The binder covered a mostly helical surface of protein SEY1 from Salix. Leucine, alanine, valine and methionine side chains formed a nonpolar strip there, bordered by charged residues and adjoined by a short loop. The binder was a helical miniprotein of 64 residues.

Target sequence: MLKLVQYDKEAIHFIESIRDDKRKELEKEALQVLYPDYATMLRHLRSSALKYVETRFTEEVMKRKTKAAFEASIDSIIKDTKDKFEKESRDVSISKEWDASATRENLSSEIEKRKYEAEAKFKKFSKKTKLLKGLKQGIGKAGAVVAQAATEAAVGAAVAAGASEILDNSDSTANDLAGETFDNSPN

Starting binder sequence: MSKELLEEFEKASKKVKNAAEALDLMLKFYDKYEDRNGDNPEAREFFKELLKRVKAWMKRKIKS

A model of the two together, with the target as the first chain:
Amino acid sequence: MLKLVQYDKEAIHFIESIRDDKRKELEKEALQVLYPDYATMLRHLRSSALKYVETRFTEEVMKRKTKAAFEASIDSIIKDTKDKFEKESRDVSISKEWDASATRENLSSEIEKRKYEAEAKFKKFSKKTKLLKGLKQGIGKAGAVVAQAATEAAVGAAVAAGASEILDNSDSTANDLAGETFDNSPN
Amino acid sequence: MSKELLEEFEKASKKVKNAAEALDLMLKFYDKYEDRNGDNPEAREFFKELLKRVKAWMKRKIKS
Repeated sequence: MLKLVQYDKEAIHFIESIRDDKRKELEKEALQVLYPDYATMLRHLRSSALKYVETRFTEEVMKRKTKAAFEASIDSIIKDTKDKFEKESRDVSISKEWDASATRENLSSEIEKRKYEAEAKFKKFSKKTKLLKGLKQGIGKAGAVVAQAATEAAVGAAVAAGASEILDNSDSTANDLAGETFDNSPN
Repeated sequence: MSKELLEEFEKASKKVKNAAEALDLMLKFYDKYEDRNGDNPEAREFFKELLKRVKAWMKRKIKS
């Protein structure tokens, strides 16, 4: 009687062991089938992240007026991009052996390259904007002087000495336009 | 092919948060099918159909 009960327990354990082995083989097959999809999704996530970063950095180069505002915006974009990548890659990862770290490191490196480029472009764009603003104010000031001279000397309004000043400074100095080449940015 | 089990799987999969949970759910539904119908070639086709739906789930998760 005790032998029969022990024999029945051994048979049940053997059947459960076979079910466990089958379950493990089905899981292994599922992981093998799904891994190419995971790898493709990681590549897509990286590509989408880089495209987003490129677009947003370009926008911020043109939009921001101060270096502090620009840098804060860039850092926020990077953080948001990395956080989204981590969440989405984790959401589609099934196995502990499915590792996104190589893609994460590559994404981080590619983002840093684009950050460096965006900082350089911001410096050039900011310098150009300040130059154009200064020129615009100078033209306005010269125009006001001409108008005042014409008003005060009703007879001497044709004394466009102010017009001579404006023409001398604004049109003949192509050097201001040549200064738009921002080749000398220091490292 | 058990359409009722597939529809039940789709409904339950809406509560799934990640791919690991989707796999676990898939394997539970395979067990349900096998308990009802036995281990046969159609059970294998049901397994393949569940895999296809997990693939679709993963794609939707990324896009949303």

All structures and binding effects described here were predicted by computation, and none was measured in a laboratory. The binder's second helix initially ran from the target's Asp91 and Ile94 toward its Lys22 and Arg23, while the third lay along the target from Leu26 to Leu45. Each round made replacements in the working design, the best binder sequence so far, and was judged against it.

The first round made Lys55Leu + Trp57Tyr + Ile62His. Lys55 had formed a salt bridge with target Asp37, Trp57 had grazed target Asp91, and Ile62 had rested on target Met41, Leu45 and Val92. The variant ranked far lower and was set aside. Leu55 could not pair with the carboxylate, Tyr57 found no steady partner, and His62 lost target Leu45. Binder Ala19 also lost its backbone hydrogen bond to target Asp91, so either polar loss may have contributed.

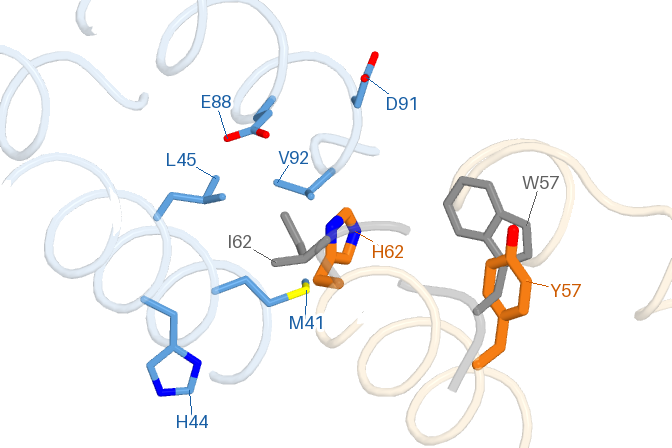
Ile62His and Trp57Tyr near target Met41, Asp91 and Val92, with old side chains gray, new ones orange and target residues blue. Here and below, any dashes link polar atoms that lie close in one sampled model; only those that persist from model to model count as bonds in the text.

Next came Met58Phe + Ile62Leu, at positions that had both leaned on target Met41. The result was a better predicted binder and became the working design. Phe58 lay against target Leu34, Asp37 and Val92, while Leu62 met target Met41 and His44. A broad, rigid ring plausibly filled the space between target segments better than methionine, although the two replacements were not tested separately.

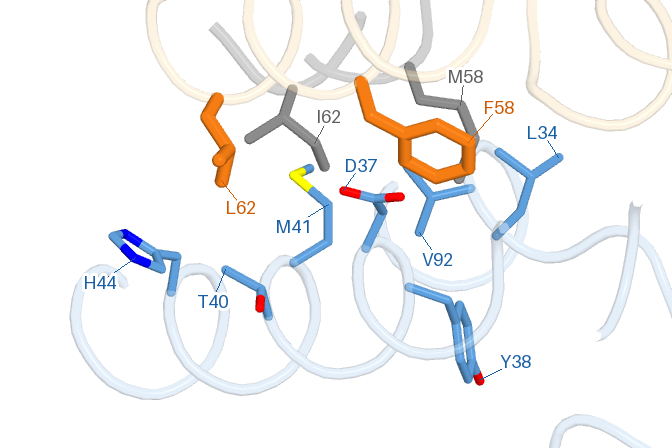
Met58Phe and Ile62Leu beside target Leu34, Asp37, Met41, His44 and Val92.

Round three combined Ala19Tyr + Lys55Val. Ala19 had nestled against target Val92 and Ile94 while bonding through its backbone to target Asp91, and Lys55 had paired with target Asp37. The combination was computed to be strongly unfavorable and was dropped. Tyr19 reached target Met41, but both the backbone bond and the salt bridge vanished. The bulky ring probably prevented a close approach of the two main chains.

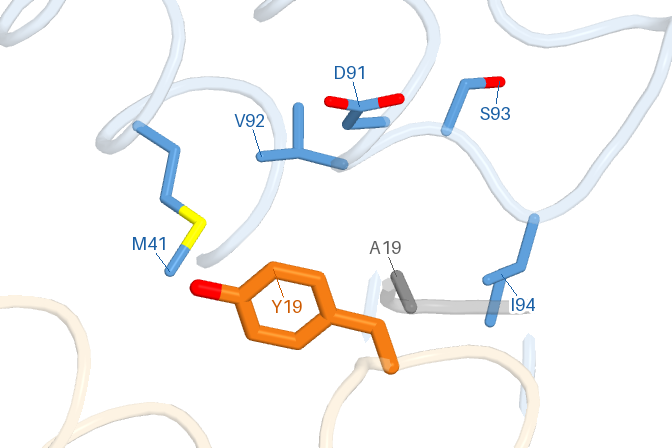
Ala19Tyr among target Met41, Asp91, Val92 and Ile94.

In Leu27Asp + Phe58Ile + Leu62Gln, the outgoing residues had touched, respectively, target Arg23 and Glu27, the patch around target Leu34 and Val92, and target Met41 and His44. This variant ranked much lower and was discarded. Its position on the target could not be predicted reliably, leaving no contacts to interpret. Repulsion from target Glu27 and loss of the aromatic ring were both possible causes.

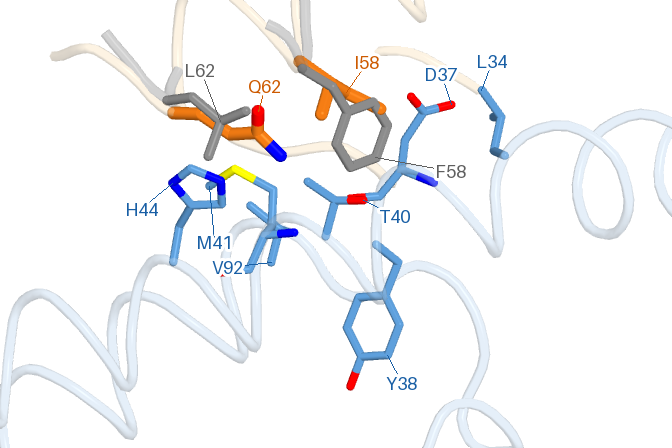
Phe58Ile and Leu62Gln, overlaid on the earlier design's pose, near target Leu34, Met41, His44 and Val92.

The fifth round introduced Asn18Ser + Asp31Gly + Phe47Tyr. Asn18 had adjoined target Asp91, Asp31 had paired with target Arg23, and Phe47 had covered target Leu26 and Glu29. The ranking hardly moved, and the working design stayed. Ser18 kept its neighbor, Gly31 gave up the salt bridge, and Tyr47 hydrogen-bonded to the target backbone at Leu26 and Ala30. Gains and losses may have cancelled, or each may have mattered little.

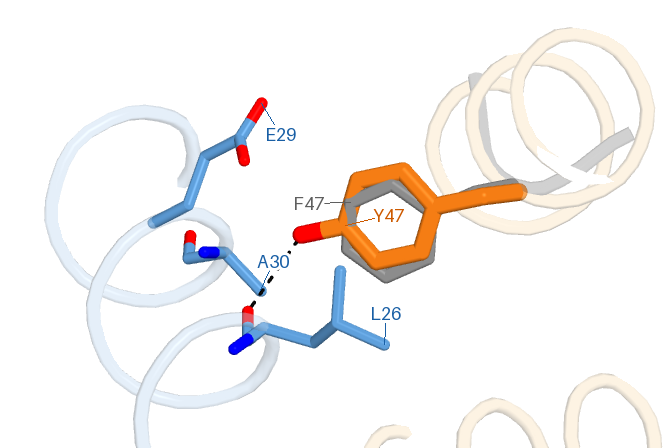
Phe47Tyr beside target Leu26, Glu29 and Ala30.

Ala20Lys + Leu51Ile + Leu62Ala followed. Ala20 had skimmed target Ser93 and Ile94, Leu51 had sat on target Ala30, Val33 and Leu34, and Leu62 on target Met41 and His44. Predicted binding was about the same, and nothing was retained. Lys20 remained peripheral and Ile51 made only light contact. Ala62 still reached both partners, suggesting that this position needed little bulk.

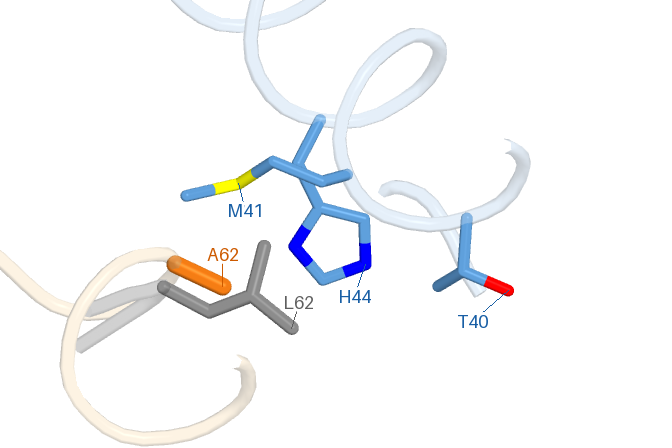
Leu62Ala near target Thr40, Met41 and His44.

Round seven paired Leu27Tyr + Phe58Leu. Leu27 had lain against target Arg23 and Glu27, and Phe58 against target Leu34, Asp37 and Val92. The variant was expected to be a much weaker binder and was abandoned. Tyr27 kept the same partners, but Leu58 shifted to target Met41 and Val92, and binder Val54 lost target Leu34. Poorer filling without the ring at 58 was a reasonable explanation, though Tyr27 could have shared the blame.

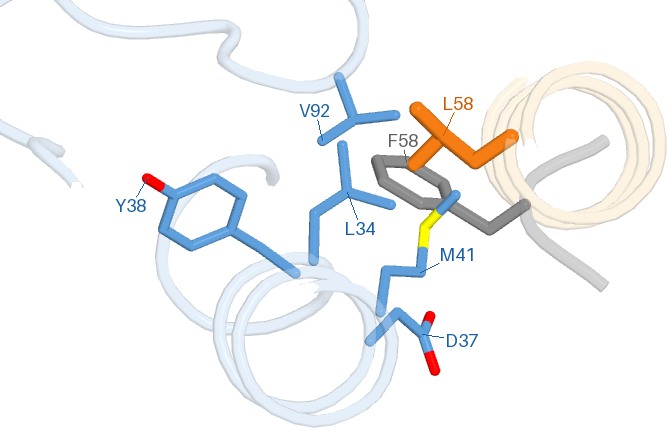
Phe58Leu among target Leu34, Asp37, Met41 and Val92.

Asn18Leu + Asp35Glu + Arg44Ala altered the contact with target Asp91 and the residues that had formed salt bridges with target Arg19 and Glu29, respectively. It ranked far below the working design, which was kept. No dependable arrangement of the complex emerged. Removing a charge pair and placing leucine beside a carboxylate might each have been costly, but the cause remained unresolved.

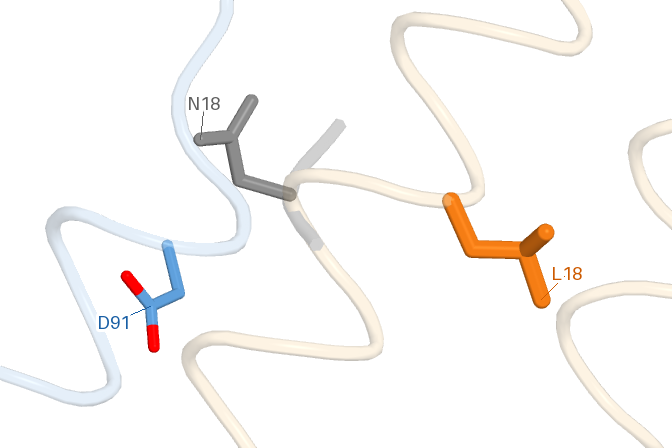
Asn18Leu, overlaid on the earlier design's pose, beside target Asp91.

The ninth round tried Leu23His + Tyr30Phe + Asp31Ser. Leu23 had contacted target Glu27 and Ile94, Tyr30 had touched target Leu26 and hydrogen-bonded to target Lys22, and Asp31 had paired with target Arg23. The set was computed to be roughly neutral and was not adopted. His23 retained target Ile94, Phe30 retained target Leu26, and Ser31 hydrogen-bonded to the arginine. These polar contacts at the border appeared adjustable.

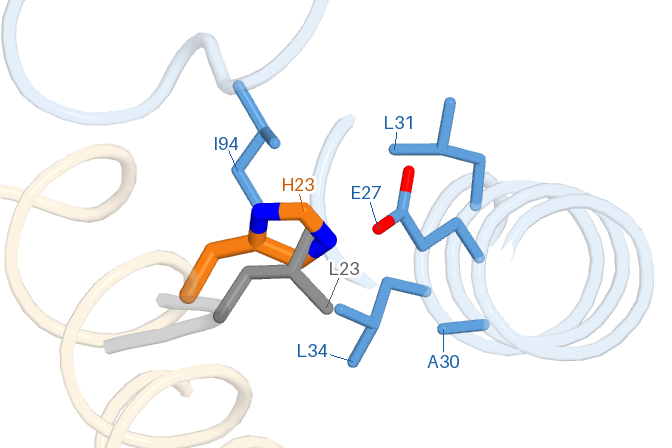
Leu23His near target Glu27, Ala30, Leu31, Leu34 and Ile94.

Round ten brought Asn18Thr + Leu23Phe + Leu51Ile. The old residues had met target Asp91, target Glu27 and Ile94, and target Ala30, Val33 and Leu34, respectively. Expected to be a stronger binder, this variant became the working design. Thr18 and Ile51 kept those partners, while Phe23 extended its reach to target Ala30, Leu31 and Leu34. Binder Lys55 also gained a hydrogen bond to the backbone of target Val33. The ring's wider nonpolar coverage was a likely contributor, though its effect was not isolated.

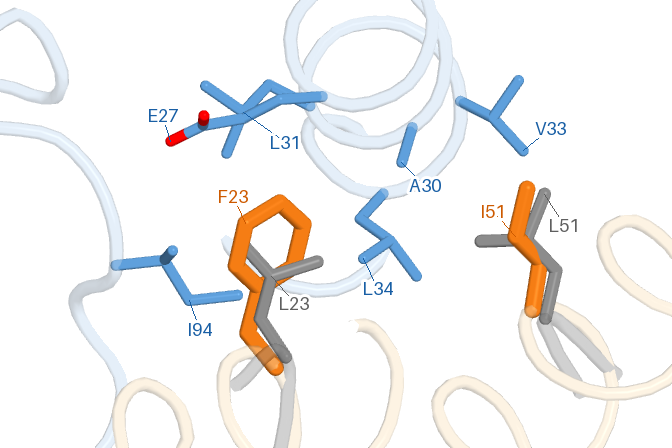
Leu23Phe and Leu51Ile against target Glu27, Ala30, Leu31, Val33, Leu34 and Ile94.

The next replacements were Ala19Asn + Leu27Tyr + Tyr30Leu. Ala19 had held the backbone bond to target Asp91, Leu27 had touched target Glu27, and Tyr30 had bonded to target Lys22 while covering target Arg23 and Leu26. This much poorer predicted binder was passed over. Asn19 bonded to the backbone of target Val92 instead, Tyr27 added target Arg23, and Leu30 kept only that arginine. The new hydrogen bond apparently did not compensate for what was lost.

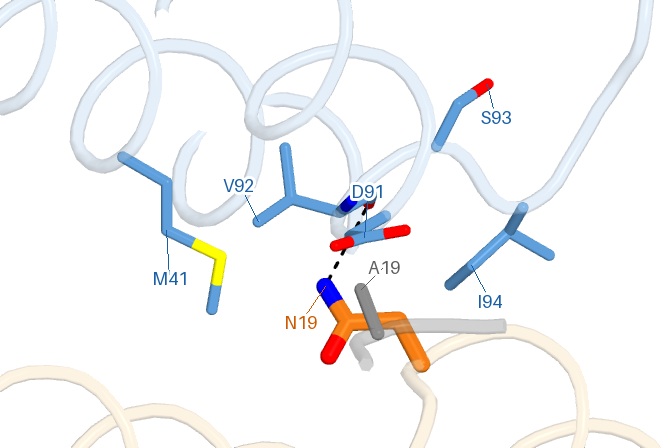
Ala19Asn beside target Met41, Asp91, Val92 and Ile94.

Round twelve made Arg44Asn + Ile51Arg + Lys55Leu. Arg44 and Lys55 had paired with target Glu29 and Asp37, and between them Ile51 had covered target Ala30, Val33 and Leu34. The ranking fell sharply, so the working design stood. Both salt bridges disappeared, and Arg51 no longer reached target Leu34. The pattern was probably mismatched, with charge over the nonpolar strip and none facing the flanking acids.

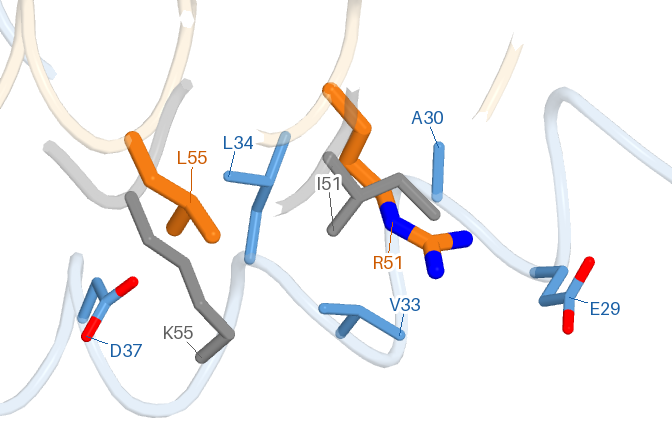
Ile51Arg and Lys55Leu along target Ala30, Val33, Leu34 and Asp37.

Thr18Asn + Ala19Leu + Glu34Gln changed both residues that had met target Asp91, along with a glutamate that had bridged target Lys22 and Arg23. The computed effect was highly unfavorable, and none was kept. Asn18 only brushed the aspartate, and Gln34 lost the salt bridges. Leu19 still touched target Val92 and Ile94 but lacked the backbone bond, as tyrosine and asparagine had, again suggesting a site too tight for larger residues.

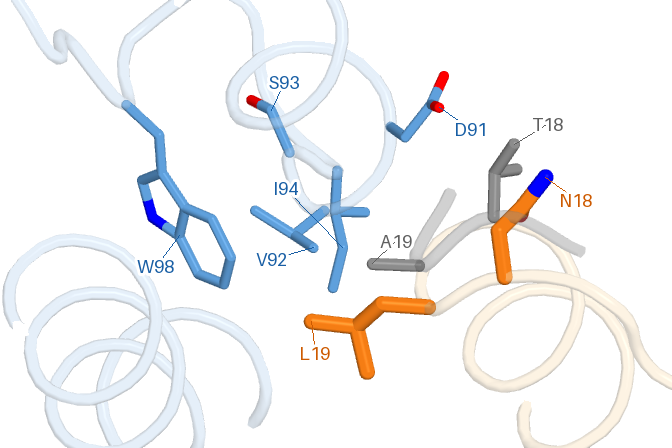
Ala19Leu and Thr18Asn near target Asp91, Val92, Ser93 and Ile94.

In round fourteen, Leu27Phe + Tyr30Asp + Leu62Ile replaced residues that had contacted target Glu27, target Lys22, Arg23 and Leu26, and target Met41 and His44, respectively. The variant ranked about level and was not carried forward. Phe27 spread onto target Arg23 and Leu26, perhaps making up for the near withdrawal of Asp30. Ile62 kept its neighbors and added a backbone hydrogen bond to target His44.

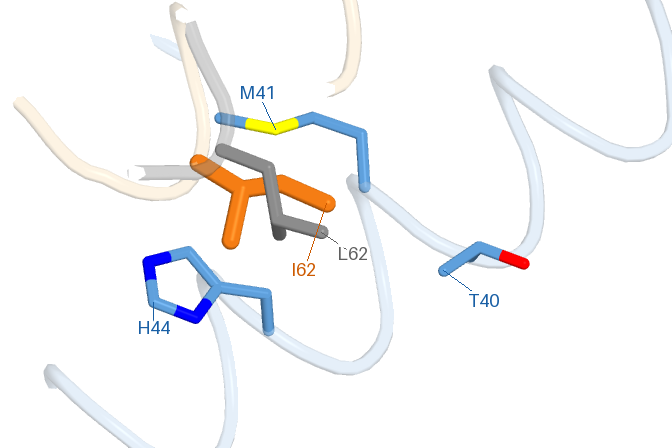
Leu62Ile beside target Thr40, Met41 and His44.

Phe23Trp + Leu62Glu came next. Phe23 had spanned target Glu27, Ala30, Leu31, Leu34 and Ile94, while Leu62 had rested on target Met41 and His44. Predicted affinity was essentially unchanged, as was the working design. Trp23 covered the same residues, and Glu62 kept its partners while bonding through its backbone to target His44. The first site seemed to accept a larger ring, and the second even a charge.

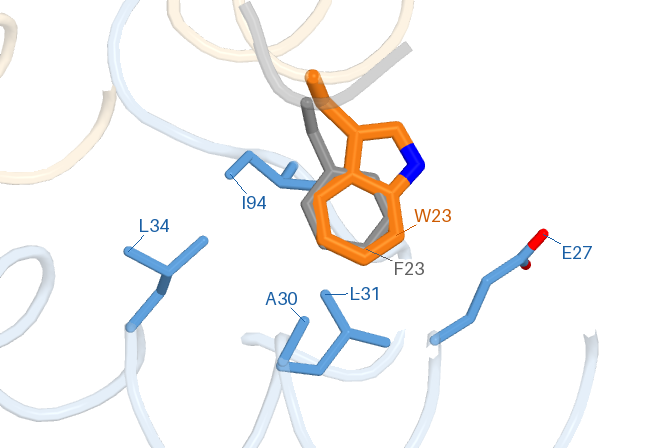
Phe23Trp among target Glu27, Ala30, Leu31, Leu34 and Ile94.

Round sixteen tested Ala12Leu + Ala20Lys + Leu62Ala. Ala12 had no steady target contact, Ala20 had grazed target Ser93 and Ile94, and Leu62 had touched target Met41 and His44. The variant ranked much the same and was left aside. Leu12 stayed clear of the target, Lys20 settled on target Ile94, and Ala62 retained target Met41 with a backbone bond to target His44. These positions were probably too peripheral to matter greatly.

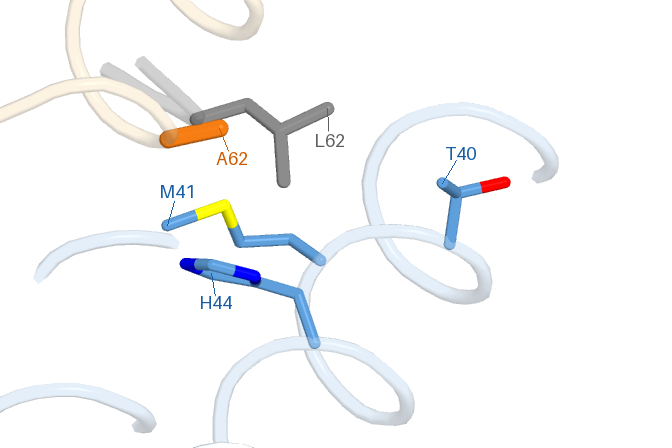
Leu62Ala next to target Thr40, Met41 and His44.

Phe47Leu + Leu62Ala shortened residues that had covered target Leu26 and Ala30, and target Met41 and His44. No clear change in binding was predicted, and the working design remained. Leu47 held only target Leu26, while Ala62 again touched target Met41 and bonded to target His44 through its backbone. An aromatic ring thus seemed dispensable at position 47.

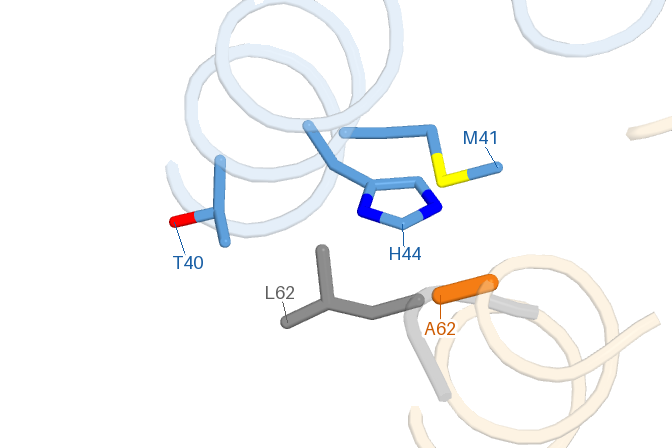
Leu62Ala with target Thr40, Met41 and His44.

The best design overall was that of round ten, carrying Asn18Thr + Leu23Phe + Leu51Ile + Met58Phe + Ile62Leu. It ranked far higher than the starting binder, and its interface was predicted with confidence.

Final binder sequence: MSKELLEEFEKASKKVKTAAEAFDLMLKFYDKYEDRNGDNPEAREFFKELIKRVKAWFKRKLKS

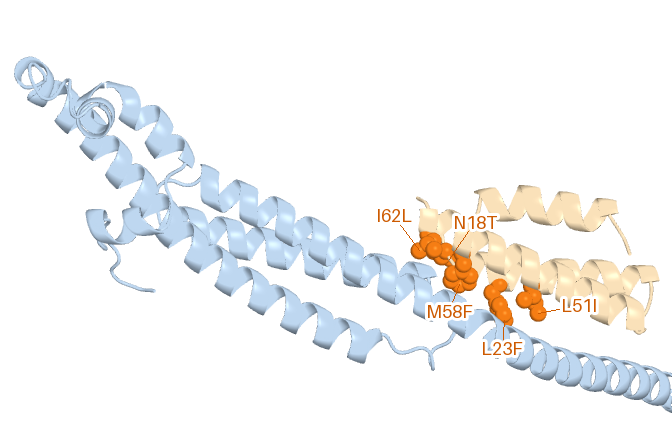
The final complex, with the target pale blue, the binder pale orange and side chains differing from the start shown as orange spheres.

The predictions favored a binder that covered the target's nonpolar strip and matched the charges beside it, although every inference came from combined replacements. The preferred core had phenylalanine or tryptophan at binder position 23 over target Ala30, Leu31, Leu34 and Ile94, phenylalanine at 58 near target Met41 and Ile94, and leucine or isoleucine at 51. Small Ala19 allowed the backbone bond to target Asp91. Binder Arg44 and Lys55 faced target Glu29 and Asp37, while acidic binder residues, notably Glu34, faced the basic patch around target Lys22 and Arg23. Binder positions 20, 30, 31, 47 and 62 allowed more variety. The changes to avoid, seen only in much poorer predicted binders, were enlarging residue 19, removing the ring at 58, placing a charge at 51, putting aspartate or tyrosine at 27, and neutralizing 34, 44 or 55.